# Side-chain variation in an antibody Fv designed against L-rhamnose mutarotase

The starting design was an antibody Fv modelled against a largely helical face of L-rhamnose mutarotase. Residues are numbered sequentially along each chain.

Target sequence: MQRVCFLLKVRRDRIAEYRERHAAVWPEMCEALSATGWHNYSLFLRDDGLLVGYLETEDFAAARSGMEATEVNARWQAEMGPLFESLDGDRPDEAMKPLTEVFHLA

Starting design: VH: EVQLVQSGAEVKKPGASVKVSCKASGYTFGYDSFHWVRQAPGQGLEWIGGIYPKYGRIVYRRKFQGRVTMTADTSTSTVYMELSSLRSEDTAVYYCARWLLKTHKLVWGQGTLVTVSS VL: DVQVTQSPSSLSASVGDRVTITCRSSQSIFLIFSVNTFSWYLHKPGKAPQLLIYETSNRASGVPDRFSGSGSGTDFTLTISSLQPEDFATYYCMQKSSLRLTFGQGTKVEIK

Predicted structure:
């Protein structure tokens, strides 16, 4: 089981909308995440739009490819994509690069 | 070592169909996606569609929707593309390409020339 | 649909010249559950496309260091710092967005 932590950035002017949409994430989306191996998945949002994601999974690459293969994810990302922006100094393809785990207490 | 070996050149008449194969050597498909890309004479590279064999997910470029069918056979580690209702404009070299999930790279097959002529 | 505009469509240059090719994506697709990446390919007649740059700026194995890639947001650049005779070919950028691949129109590089 891998622990995965990543960063994203929500546009400052879209933070209220981001919160509203995540108050009632589509049940089909939740089912897809569970079925593709996203466990204990949490999103934490700082008031400037920094978004911290944490999950546990057996294989993060497989978990991501599983989501890419679903139709519900395509619909969800079409609606959510406009709410995000690039992190300063980061390329879009590096936004989901996991942070290095430097400590863990069981 | 990832290698892709495609079926040989084909000559077809307008209105016919062609089916090109792409065999992945060395190991199973894993979670990689497979893509078909063509280049007609004097033209650029044109993506036709992609398939995730593990999940059976297929996406076609809109231009080809209704004329293209992509399939995969896990027992032989082979992906296929069939293009129907051929026209002279479909004359091209057809490439199979494998997206390596873990390294974010495409690996290309050698290409298959399909010629459509009367 | 994502569109990628590549420029120039062709250029003529001398050996030793610095060459710059650009691609612009019509939209930045933010990735929560998929990979969106840019790469650059070299294509010569009779050969399969050859990967030059992956993940915006990483040189593929065996690619000379005269090739470099950069980019941010929707704007991406391939640079050849000192053009060599073997470098004339057609160059393509490619954006992967989920399962879809989008190629630029290509840049034919010819030696004067």
């Amino acid at each position: 089981m891998q622990r995965v932590c990543f960063l994203l950035k929500v546009r400052r002017d879209r933070i209220a909308e981001y919160r509203e949409r995540h108050a009632a994430v589509w049940p089909e989306m939740c089912e897809a995440l569970s079925a593709t191996g996203w466990h204990n998945y949490s999103l934490f949002l700082r008031d400037d739009g920094l978004l911290v994601g944490y999950l546990e999974t057996e294989d993060f690459a497989a978990a991501r490819s599983g989501m890419e293969a679903t139709e519900v994810n395509a619909r969800w990302q079409a609606e959510m994509g406009p709410l995000f922006e690039s992190l300063d100094g980061d390329r879009p393809d590096e936004a989901m690069k996991p942070l290095t785990e430097v400590f863990h207490l069981a | 070592e990832v290698q892709l070996v495609q079926s040989g050149a084909e000559v077809k008449k307008p209105g016919a169909s062609v089916k090109v194969s792409c065999k992945a050597s060395g190991y199973t498909f894993g979670y990689d996606s497979f893509h078909w890309v063509r280049q007609a004479p004097g033209q650029g590279l044109e993506w036709i569609g992609g398939i995730y064999p593990k999940y059976g997910r297929i996406v076609y470029r809109r231009k080809f929707q209704g004329r293209v069918t992509m399939t995969a056979d896990t027992s032989t580690s082979t992906v296929y593309m069939e293009l129907s209702s051929l026209r002279s404009e479909d004359t091209a070299v057809y490439y199979c390409a494998r997206w390596l999930l873990k390294t974010h790279k495409l690996v290309w097959g050698q290409g298959t020339l399909v010629t459509v002529s009367s | 649909d994502v569109q990628v505009t590549q420029s120039p469509s062709s250029l003529s240059a001398s050996v030793g010249d610095r060459v710059t090719i650009t691609c612009r994506s019509s939209q930045s697709i933010f990735l929560i559950f998929s990979v969106n990446t840019f790469s650059w390919y070299l294509h010569k007649p009779g050969k399969a496309p050859q990967l030059l740059i992956y993940e915006t700026s990483n040189r593929a194995s065996g690619v000379p260091d005269r090739f470099s890639g950069s980019g941010s947001g929707t704007d991406f650049t391939l640079t050849i710092s000192s053009l060599q005779p073997e470098d004339f070919a057609t160059y393509y950028c490619m954006q992967k967005s989920s399962l879809r691949l989008t190629f630029g129109q290509g840049t034919k590089v010819e030696i004067k």

Heavy Tyr31, Tyr52, Tyr55, Arg57 and Leu101 lay along the target from Ala61 to Glu71. CDR-L1 placed light Phe33 in a mostly hydrophobic pocket, while light Thr37 and Ser57 reached target Asp93 and Arg91, respectively. Both chains made polar contacts with target Glu68. All structures and mutational effects described here were computed, not measured.

## 1. Light F33K

With the starting design as the baseline, light F33K sharply lowered predicted affinity. The phenylalanine had nestled among target Met29, Leu33, Trp38, Tyr41, Met67, Asn73, Trp76 and Gln77. The mutant could not be placed reliably, but a charged amine probably suited this largely nonpolar pocket poorly.

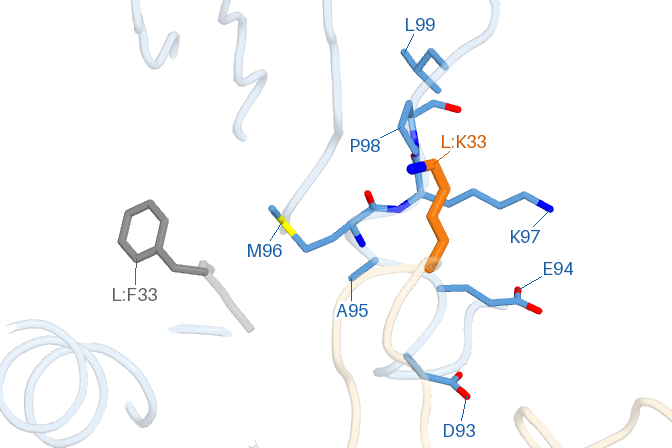
Light F33K is overlaid on the baseline pose near target Asp93 to Leu99, with the old side chain gray, the new one orange and target residues blue. In every panel, a dashed line is a polar contact in that particular model; the text goes by what most predictions agree on, which may be fewer bonds.

## 2. Light T56A

Light T56A left predicted affinity essentially unchanged and was not kept. This CDR-L2 threonine had only grazed target Asp93, and alanine made no persistent contact, so there was apparently little to lose.

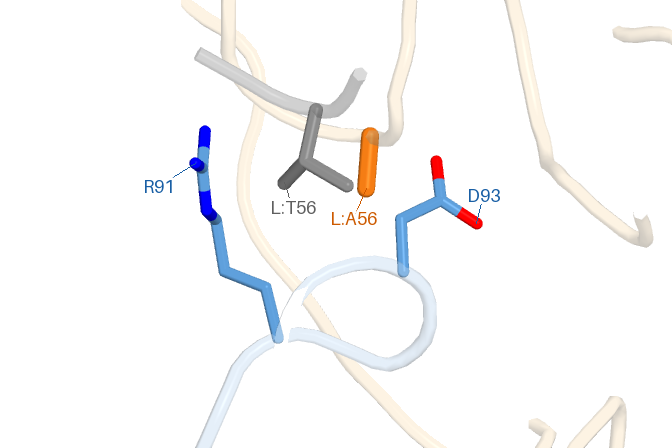
Light T56A is shown with target Arg91 and Asp93.

## 3. Heavy Y55A

Heavy Y55A was expected to reduce affinity. The CDR-H2 tyrosine had rested on target Ser65, Gly66 and Ala69, small residues that let a ring lie close to a helix. No dependable pose emerged for the mutant, whose methyl group presumably could not cover that patch.

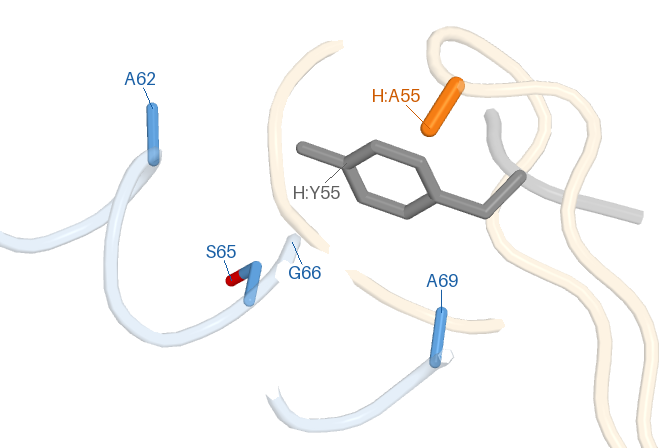
Heavy Y55A appears beside target Ala62, Ser65, Gly66 and Ala69.

## 4. Heavy Y55R

Predicted affinity also fell with heavy Y55R. The mutant's placement was uncertain, but the result suggested that size alone was insufficient: a flexible, charged arginine did not substitute for the ring over target Ser65, Gly66 and Ala69.

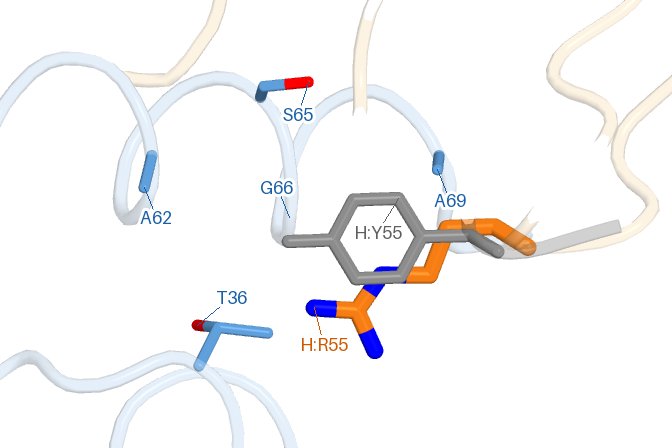
Heavy Y55R is drawn with target Thr36, Ser65, Gly66 and Ala69.

## 5. Light T37R

Light T37R lowered predicted affinity. The CDR-L1 threonine had formed a hydrogen bond with target Asp93. Arginine can pair with aspartate, but no reliable pose supported such a pairing here, and the site may have depended on a short polar side chain.

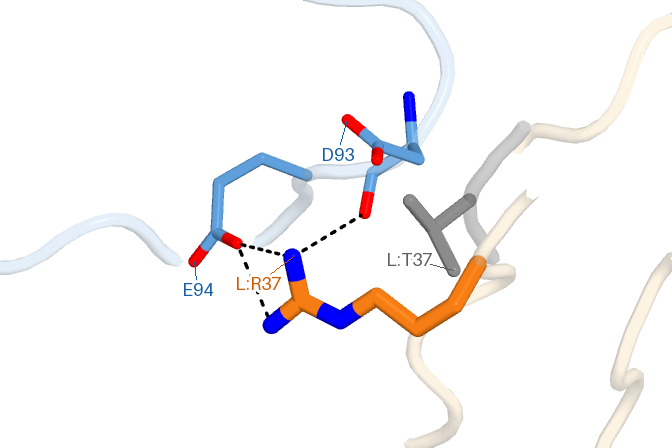
Light T37R is shown near target Asp93 and Glu94.

## 6. Light F33L

The light F33L mutation was expected to reduce affinity, though less severely than lysine at this position. The mutant's binding geometry remained unresolved. Leucine preserved hydrophobicity but probably filled the pocket less well, and it offered no ring to target Trp38, Tyr41 and Trp76.

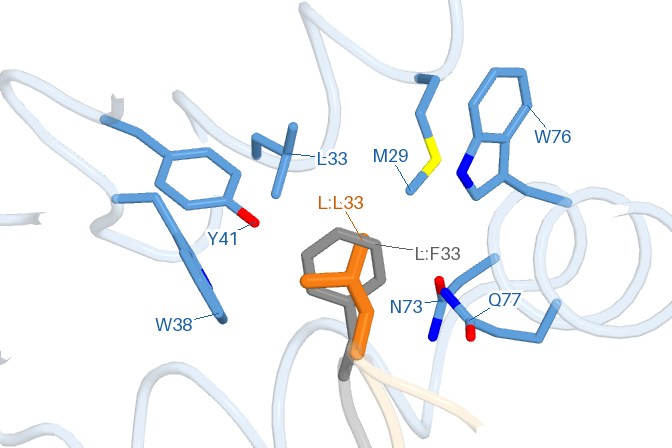
Light F33L is drawn with target Met29, Leu33, Trp38, Tyr41 and Trp76.

## 7. Light S34M

With light S34M, predicted affinity fell. The CDR-L1 serine had sat against target Glu68 and made a backbone hydrogen bond to target Arg64. A longer side chain may have crowded this close approach, although the modelled complex was too uncertain to show it.

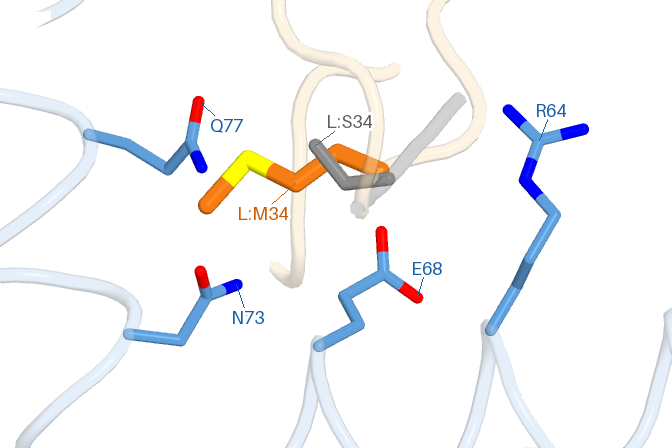
Light S34M appears with target Arg64, Glu68, Asn73 and Gln77.

## 8. Heavy Y52S

Heavy Y52S reduced predicted affinity. This CDR-H2 tyrosine had contacted target Ser65, Glu68 and Ala69 and hydrogen-bonded to the glutamate. The mutant lacked a trustworthy pose, but serine, despite its hydroxyl, probably had neither the reach nor the surface to do both jobs.

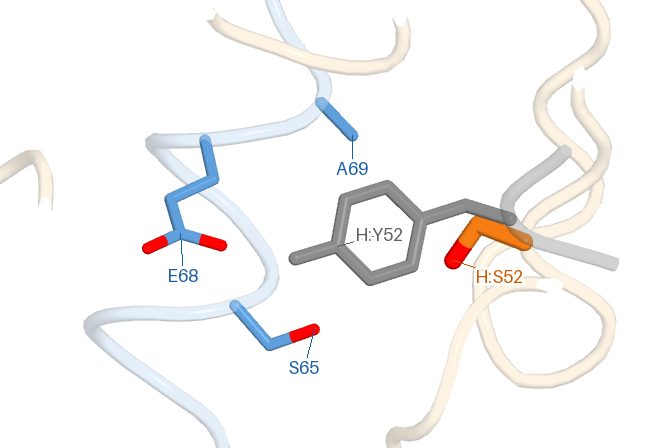
Heavy Y52S is shown beside target Ser65, Glu68 and Ala69.

## 9. Heavy Y55L

Predicted affinity declined with heavy Y55L, and the mutant could not be positioned with confidence. Small, charged and aliphatic replacements had now all fared worse than tyrosine, suggesting that the surface around target Gly66 and Ala69 favored a broad, flat ring.

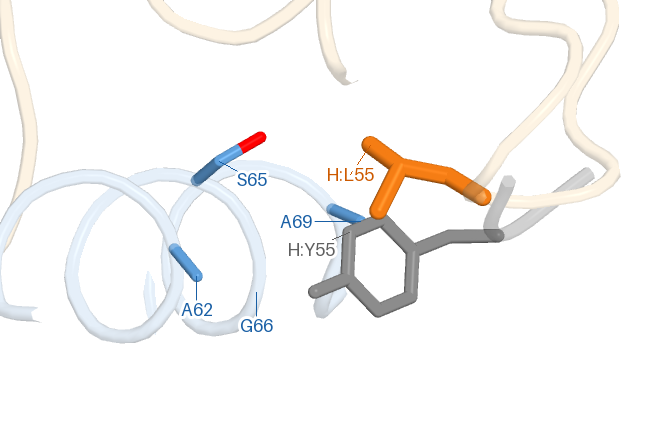
Heavy Y55L is drawn with target Ala62, Ser65, Gly66 and Ala69.

## 10. Light S34K

Light S34K was expected to reduce affinity greatly. Although serine had touched target Glu68, adding a positive charge yielded no convincing pose. As with methionine, bulk was a plausible cause, perhaps compounded by repulsion from target Arg64.

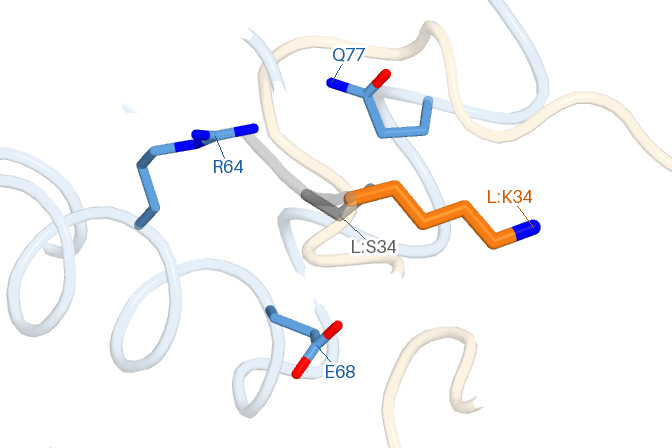
Light S34K appears near target Arg64, Glu68 and Gln77.

## 11. Heavy R57W

Heavy R57W caused a steep fall in predicted affinity. The CDR-H2 arginine had leaned on target Ala69 and formed a salt bridge with target Glu71. Tryptophan could not supply that charge pairing, and its rigid bulk may also have interfered, though its placement was uncertain.

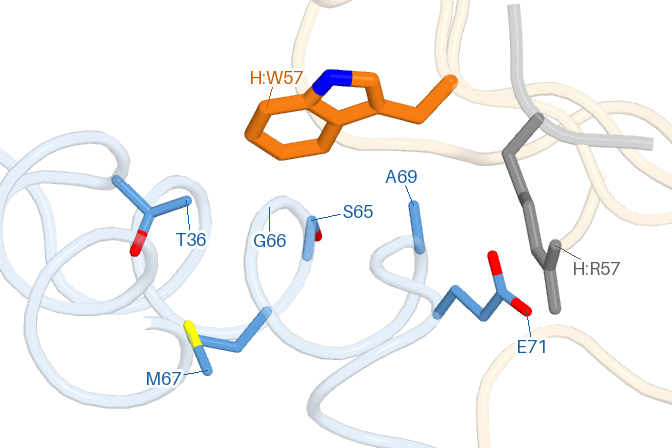
Heavy R57W is shown with target Ser65, Gly66, Met67, Ala69 and Glu71.

## 12. Light L99Q

Light L99Q caused a steep rise in predicted affinity and became the baseline. The CDR-L3 leucine had made no lasting target contact, whereas glutamine hydrogen-bonded to the backbone of target Glu68. Its amide supplied a donor that leucine lacked, which probably helped anchor the loop.

Elsewhere, heavy Tyr31 gained a backbone hydrogen bond to target Ser65, and heavy Lys102 a salt bridge with target Asp59. Packing against target Gln77 passed from light Phe33 to light Ile32. The benefit may therefore have included a wider settling of the interface.

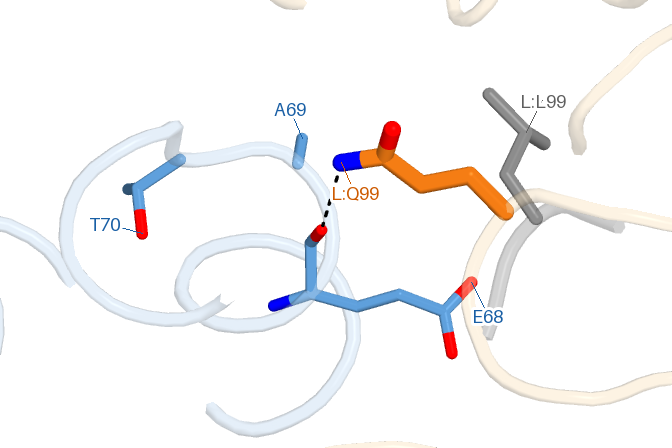
Light L99Q is drawn beside target Glu68, Ala69 and Thr70.

## 13. Heavy Y55R

On the baseline carrying light Gln99, heavy Y55R lowered predicted affinity markedly. Tyrosine had still covered target Gly66 and Ala69, and arginine again gave no reliable pose. The added contacts had evidently not made the ring dispensable.

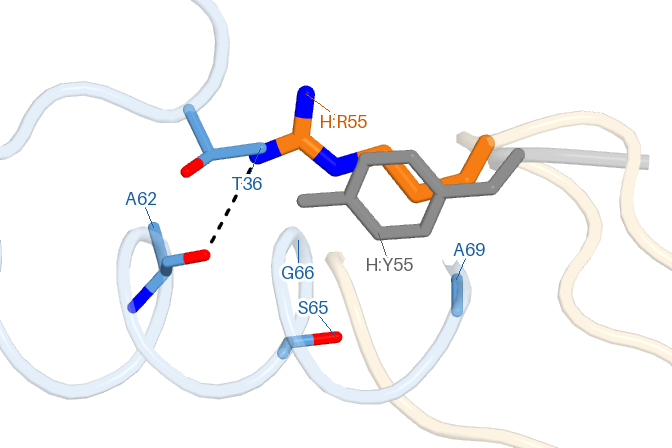
Heavy Y55R appears with target Thr36, Ala62, Ser65, Gly66 and Ala69.

## 14. Light T37I

Predicted affinity dropped sharply with light T37I. Isoleucine, branched like threonine but without its hydroxyl, lost the hydrogen bond to target Asp93 and found no stable contact. Light Ile32 and Phe33 also lost their packing on target Gln77 and Met96, respectively, and light Ser34 lost a hydrogen bond to target Asn73. Together with the arginine result, this suggested that threonine's short polar link helped seat CDR-L1.

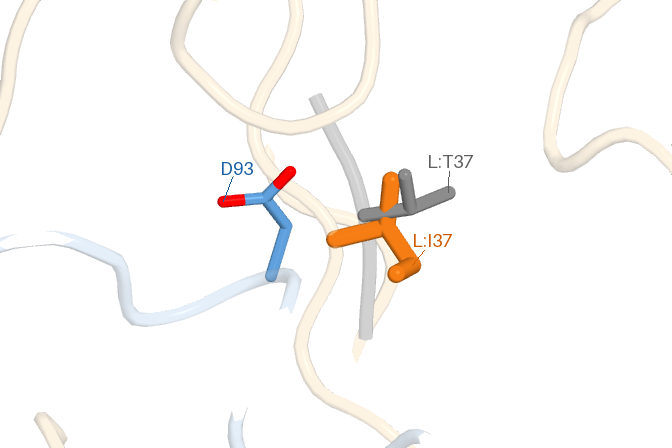
Light T37I is shown with target Asp93.

## 15. Heavy L101V

Heavy L101V was expected to enhance affinity, and it joined light L99Q in the baseline. Leucine and valine at this CDR-H3 position both lay against target Ala61 and Ser65, so the contacts did not explain the gain.

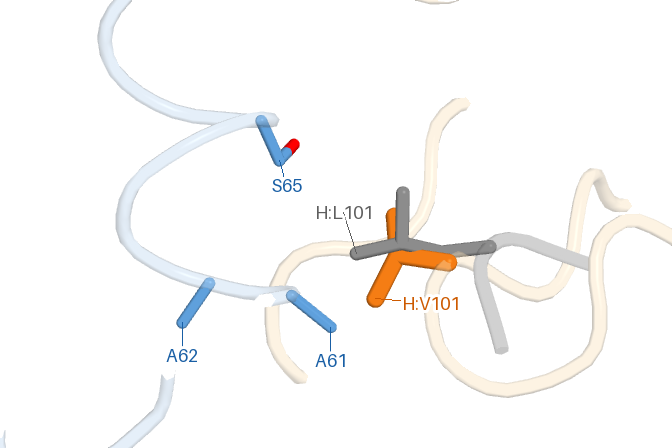
Heavy L101V is drawn with target Ala61, Ala62 and Ser65.

## 16. Light Q99L

Light Q99L, which restored leucine in the presence of heavy Val101, reduced predicted affinity and was not kept. Leucine touched target Glu68 but lost the hydrogen bond to its backbone, and heavy Tyr52 ceased to pack against target Glu68 and Ala69. A new hydrogen bond from heavy Arg57 to the backbone of target Ala69, and contact between light Phe30 and target Glu85, apparently did not compensate. Glutamine was thus favored with either residue tested at heavy position 101.

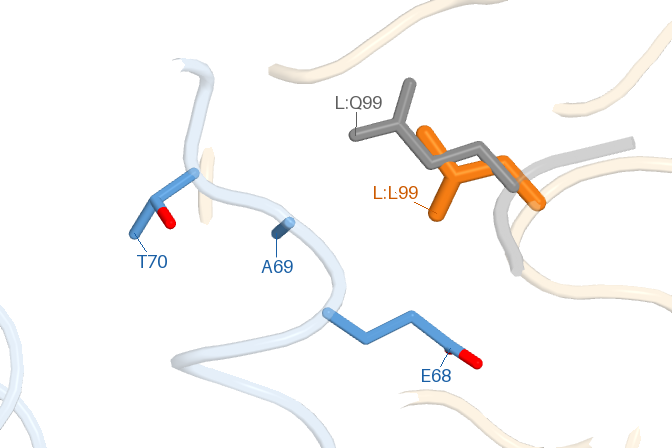
Light Q99L appears beside target Glu68, Ala69 and Thr70.

## The final design and the target's preferences

The best design carried light L99Q and heavy L101V. Its predicted affinity was far above that of the starting design, and its interface was modelled with confidence.

Final design: VH: EVQLVQSGAEVKKPGASVKVSCKASGYTFGYDSFHWVRQAPGQGLEWIGGIYPKYGRIVYRRKFQGRVTMTADTSTSTVYMELSSLRSEDTAVYYCARWLVKTHKLVWGQGTLVTVSS VL: DVQVTQSPSSLSASVGDRVTITCRSSQSIFLIFSVNTFSWYLHKPGKAPQLLIYETSNRASGVPDRFSGSGSGTDFTLTISSLQPEDFATYYCMQKSSQRLTFGQGTKVEIK

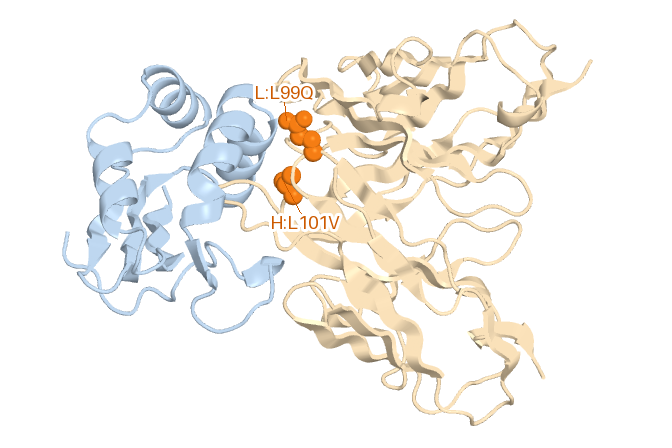
The final complex is shown with the target pale blue, the binder pale orange and the side chains that differ from the start as orange spheres.

Along target Ala61 to Glu71, the predictions favored tyrosines at heavy positions 52 and 55, arginine at heavy 57 opposite target Glu71, and valine over leucine at heavy 101. Target Glu68 was a polar hub, engaged by heavy Tyr52 and light Val35, Lys96 and Gln99. At the last of these, an amide able to reach the target backbone was preferred to leucine.

In CDR-L1, the predictions favored an aromatic ring at light 33 for the hydrophobic pocket, a small residue at light 34, and a short hydroxyl-bearing side chain at light 37 for target Asp93. Light 56 tolerated alanine in the starting design, although its threonine made more contact in the final one. The changes to avoid, by these predictions, were removing the rings at heavy 52, heavy 55 or light 33, putting lysine in the pocket, lengthening light 34, and trading the polar partners of target Glu71 and Asp93 for hydrophobic bulk.